Engineer: What is the target?

Analyst: A DUF6950 domain-containing protein from an unclassified Mesorhizobium, possibly just one domain of it. Nothing here is assayed: all structures and effects on binding are model predictions.

Engineer: The target sequence is MTEAERMEAVRGFIAVEMLKPYEKGVTCCGATVDKWVRRLTGFSPLAAAGRQLRDAEDAIAILSEPQSFVVTVNRVARSAGFKKTREPIPGDVGIVAHNDILYPAVHAGNIWFSRHSTGAIAIPIERYWKAWRIE

The starting 65-residue minibinder is MTDEEREALEKVFYKFMNESDDDEDDKAIINAFYKVKYEAEGKKYDYSDESLEKRLREEVKKRKK

Where does it sit?

Analyst: Its first two helices cover a hydrophobic patch formed by target P66, V70, V71 and W129. Around the patch, binder carboxylates pair with target R75, R78, K84, R127 and K130.

Engineer: What does the opening round, R63K, do?

Analyst: It leaves the score about level, so the parent stays. In helix 3, the arginine has no steady target contact. The lysine, in a shifted pose, lies against target S117 and T118 and hydrogen-bonds to the S117 backbone, without apparent benefit.

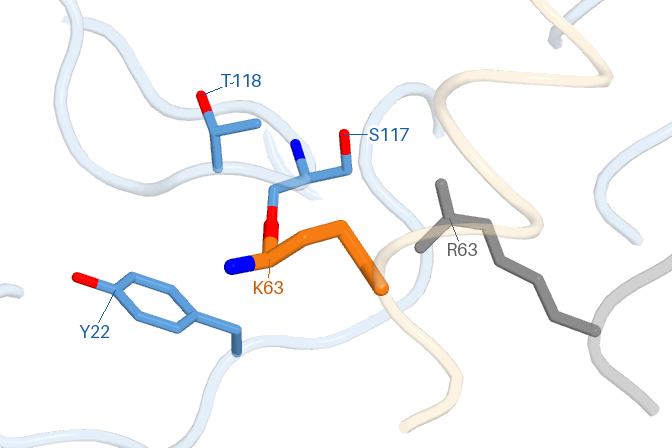
R63K near target Y22, S117 and T118, with the old binder overlaid on the new pose (old side chain gray, new orange, target residues blue). These views use one predicted model apiece and draw its polar contacts as dashes; some don't hold up in repeat predictions, and the text doesn't count them.

Engineer: And N18Q, in helix 1?

Analyst: The modelled interface improves, and this becomes the parent. Glutamine keeps asparagine's hydrogen bond to target K84, made through the binder backbone. It also rests on target Y128, bonds to that residue's backbone and pairs backbone to backbone with W129. The extra methylene plausibly supplies the reach, though the pose also shifts.

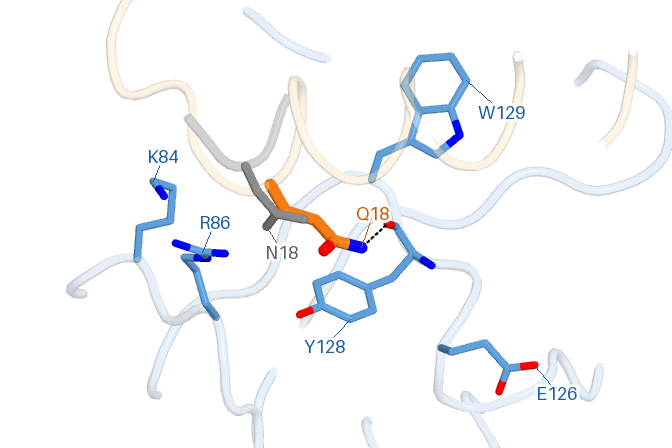
N18Q with target K84, Y128 and W129.

Engineer: What about D23S, in helix 2?

Analyst: The score is essentially unchanged, and the parent stands. Serine retains the hydrogen bond to target N74 but gives up aspartate's contact with V71 and salt bridges to R75 and R78. Those bridges seem dispensable, perhaps because water competes for them.

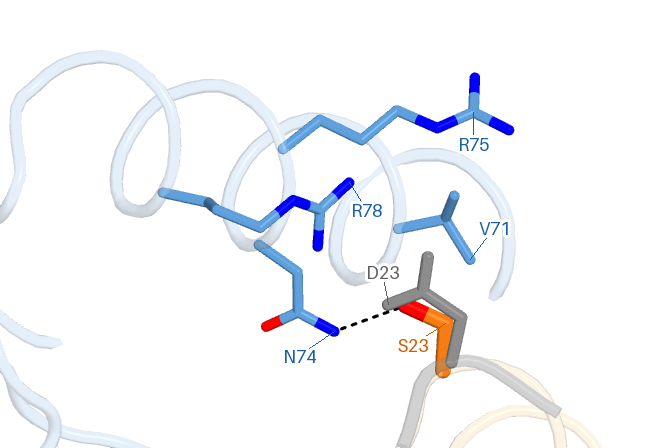
D23S with target V71, N74, R75 and R78.

Engineer: How does S20A+L52K fare?

Analyst: It is far inferior by the score, and the binder cannot be placed reliably. In the parent, loop residue S20 makes a backbone hydrogen bond to target K130, while L52 in helix 3 only grazes target E65. Altered loop geometry or a disturbed binder fold could each be responsible.

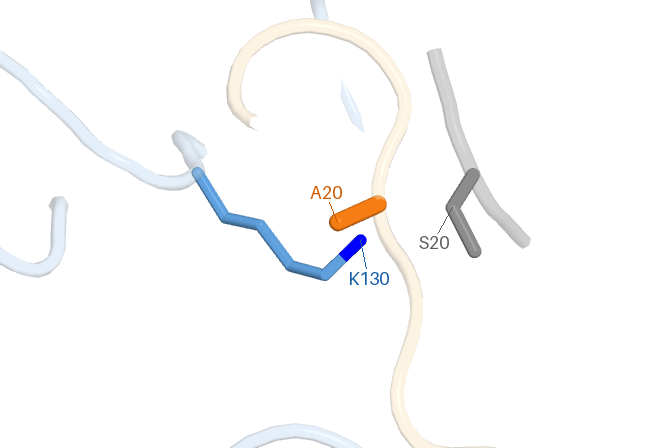
S20A near target K130, with the variant overlaid on the earlier pose.

Engineer: And D23F+I30L?

Analyst: The modelled interface deteriorates sharply, leaving no dependable pose. Binder I30 in helix 2 normally nestles against target P66, Q67, V70 and W129. Leucine's different branching may fit poorly, or phenylalanine may crowd the polar spot at 23 that accepts serine.

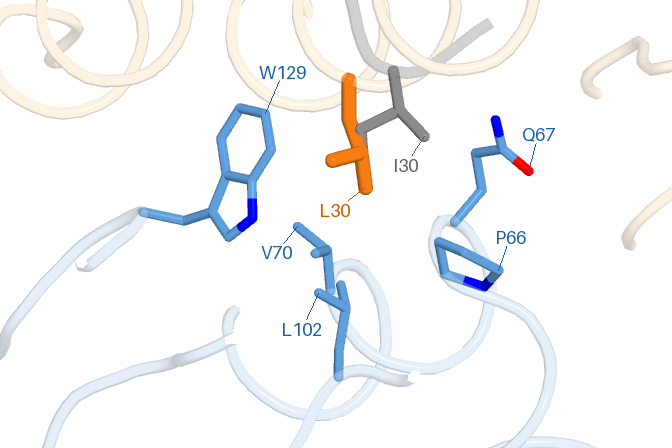
I30L with target P66, Q67, V70 and W129.

Engineer: What comes of R55I, in helix 3?

Analyst: It is superior by the score and is carried forward. The parent's arginine has no lasting target contact, whereas isoleucine meets target G25 and V26 in a shifted pose. Burying nonpolar surface may help, but so may the rearrangement, which adds a salt bridge from binder K43 to target D100.

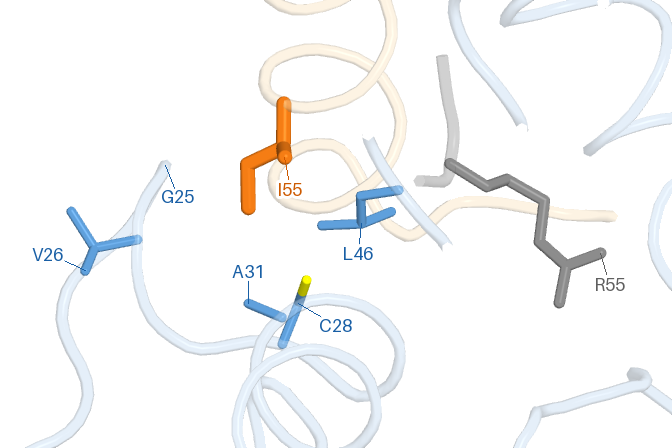
R55I near target G25 and V26, with the old binder overlaid on the new pose.

Engineer: What about D26W+L56V?

Analyst: The modelled interface deteriorates greatly. Binder D26 in helix 2 hydrogen-bonds to target N74 and pairs with K130. Tryptophan touches both, plus V70, K84 and W132, but loses those polar bonds. In helix 3, valine loses leucine's contact with target I62 and L63. The pose moves, and either edit could be at fault.

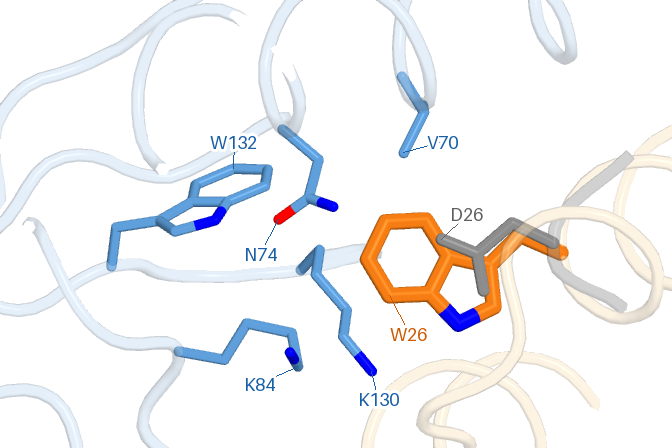
D26W with target V70, N74, K84, K130 and W132.

Engineer: And I30T+E59I?

Analyst: That pair is inferior by the score. Threonine keeps isoleucine's neighbors, target P66, Q67 and W129, but brings a hydroxyl to a largely nonpolar patch. In helix 3, I59 loses glutamate's contact with target L46 and A47. Both are plausible costs.

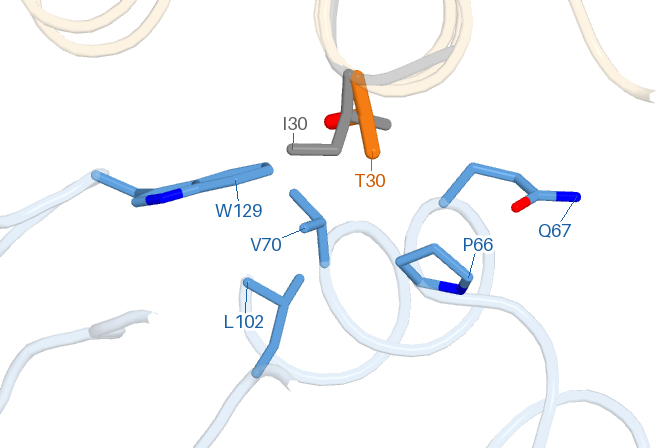
I30T with target P66, Q67 and W129.

Engineer: What does Y47F do, in the loop before helix 3?

Analyst: The modelled interface deteriorates, so the parent remains. Without its hydroxyl, the ring lies against target E65 instead of L63. Binder R63 also loses hydrogen bonds to the target backbone at G50 and L53, suggesting that helix 3 sits differently.

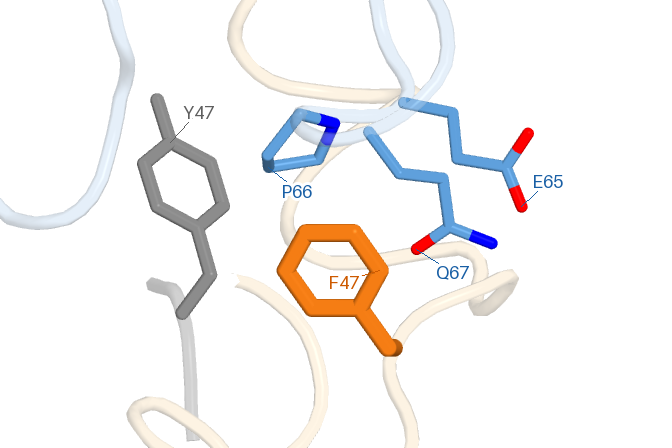
Y47F near target E65, P66 and Q67, with the old binder overlaid on the new pose.

Engineer: How about M17V+I55E?

Analyst: It is much inferior by the score, with no trustworthy placement. Binder M17 in helix 1 lies on target W129 and K130, which the shorter valine may not reach. Glutamate puts a charge where I55 meets target G25 and V26. Their effects cannot be separated.

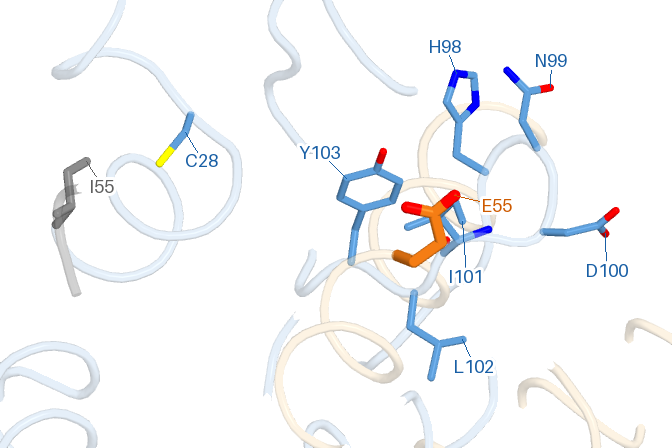
I55E near target H98, D100 and Y103, with the variant overlaid on the earlier pose.

Engineer: And D25E+Y47F?

Analyst: The modelled interface improves, making this the new parent. Position 25 in helix 2 has no steady target contact before or after, and F47 loses tyrosine's contact with target L63. The pose shifts, and binder E7 replaces E10 as the partner of target R127. Since Y47F alone is inferior, D25E appears to matter in this combination, but the contacts do not explain why.

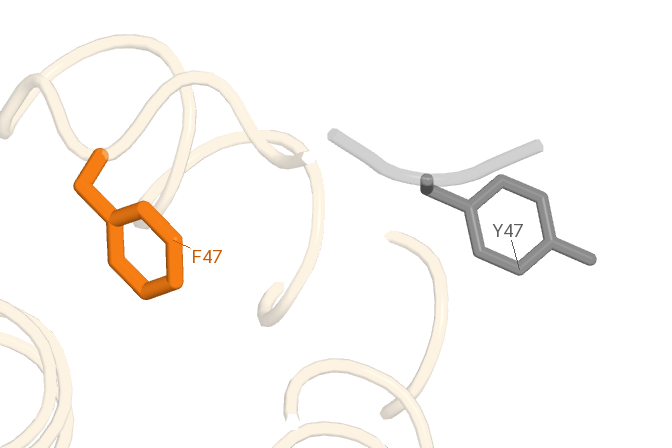
Y47F with the old binder overlaid on the new pose and no target residue close enough to draw.

Engineer: What happens with Q18R?

Analyst: The score holds about steady, and glutamine stays. Arginine preserves the contacts with target K84 and Y128 and adds a hydrogen bond to the E126 backbone. Either long hydrogen-bond donor seems to serve.

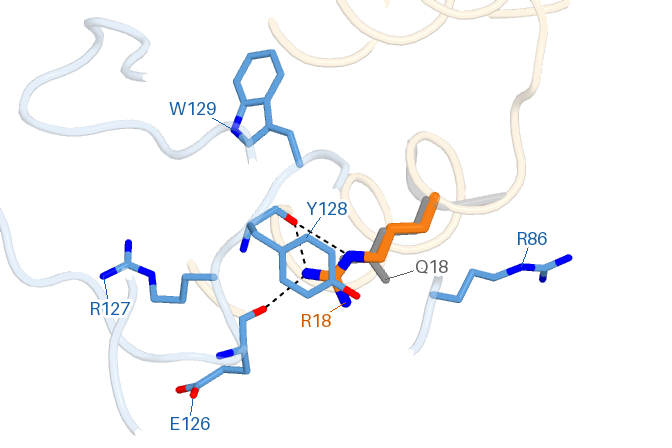
Q18R with target E126, R127, Y128 and W129.

Engineer: And Y34D, in helix 2?

Analyst: It makes little difference to the score and is not kept. By now the tyrosine only brushes target P66 and W129, and aspartate just skims Q67, so there is probably little to lose.

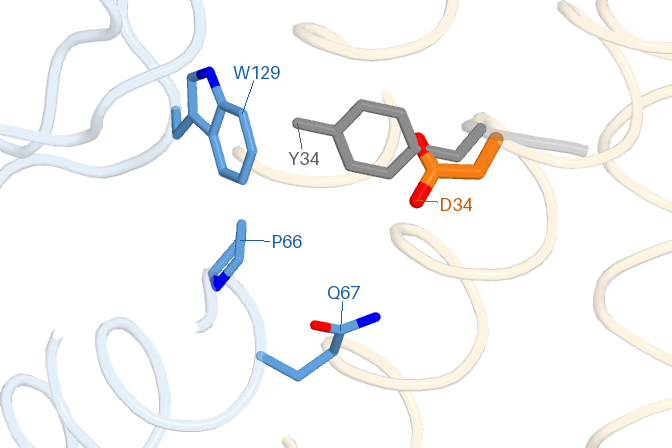
Y34D with target P66, Q67 and W129.

Engineer: What about L9Y+S20T?

Analyst: The modelled interface deteriorates markedly. Position 9 in helix 1 has no steady target contact either way, and threonine keeps serine's backbone bond to target K130. Binder D21 loses its salt bridge to target K84, but other contacts form, leaving the size of the drop unexplained.

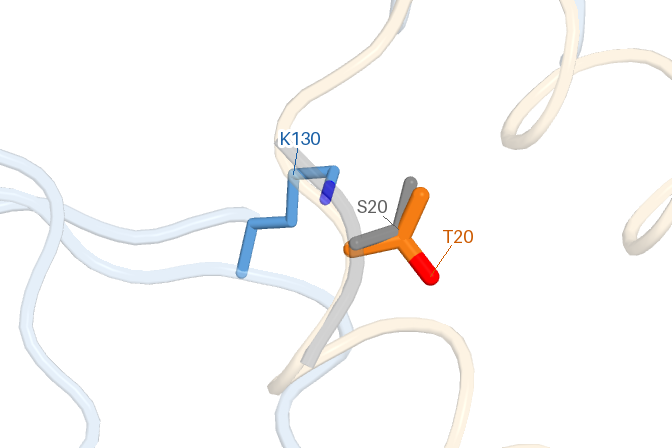
S20T with target K130.

Engineer: How does Y34M compare?

Analyst: It roughly ties with the parent, which stays. Methionine settles against target P66, where tyrosine makes only glancing contact. With aspartate also tolerated, this position looks permissive.

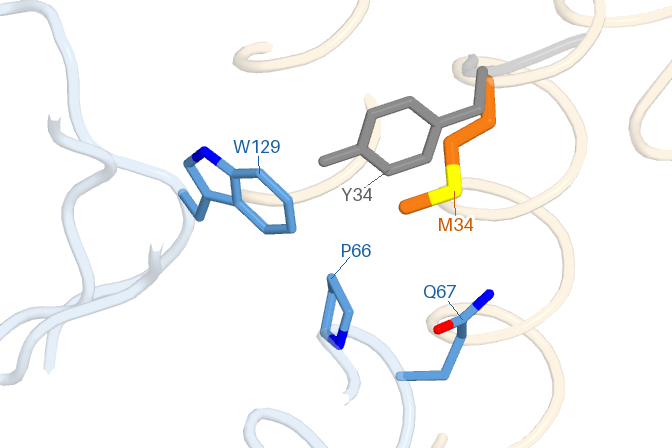
Y34M with target P66, Q67 and W129.

Engineer: And M17W+N31F?

Analyst: By the score it is far inferior, and the pose becomes uncertain. Binder M17 rests on target W129 and makes a backbone hydrogen bond to K130, while N31 in helix 2 hydrogen-bonds to target Q67. Tryptophan may be too bulky, and phenylalanine's side chain cannot make asparagine's bond. Neither edit is isolated.

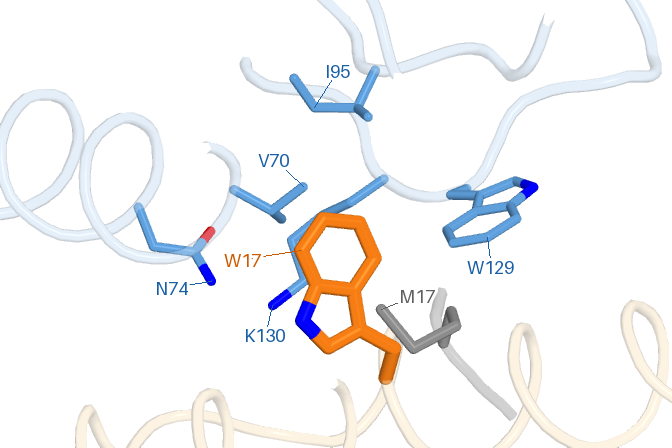
M17W with target V70, W129 and K130.

Engineer: Which design is best overall?

Analyst: The one carrying N18Q+D25E+Y47F+R55I, which is far superior to the start by the score and has a confidently predicted interface. Its sequence is MTDEEREALEKVFYKFMQESDDDEEDKAIINAFYKVKYEAEGKKYDFSDESLEKILREEVKKRKK

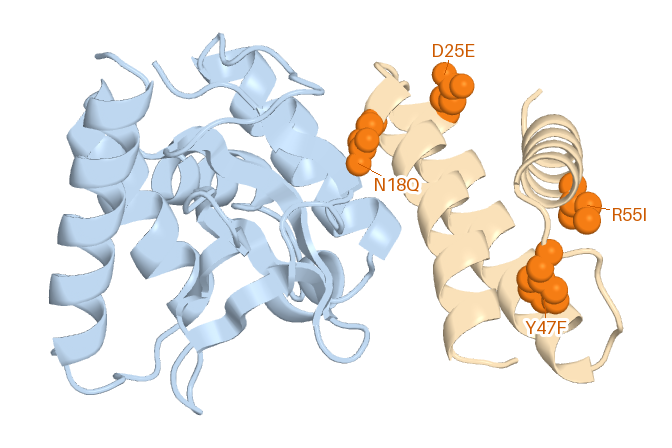
The final complex, with the target pale blue, the binder pale orange and side chains that differ from the start as orange spheres.

Engineer: So what does this target want from a binder?

Analyst: The predictions favor a hydrophobic center with a polar rim. Binder F13, Y14, M17 and I30 cover target W129, with I30 also meeting P66 and V70. Position 18 suits a long donor, glutamine or arginine, that reaches the target Y128 backbone. Binder E7, E19, D21 and D26 pair with target R127, R86, K84 and K130 respectively, and N31 bonds to Q67. Position 23 accepts aspartate or serine facing target N74, and 34 is tolerant.

Positions 25, 47 and 55 make no steady contact in the final pose, so their edits may act through the binder's shape or placement, and Y47F is favored only alongside D25E. The predictions discourage replacing M17, S20 or I30, or putting aromatics at polar positions 23, 26 and 31, though every such warning rests on paired edits.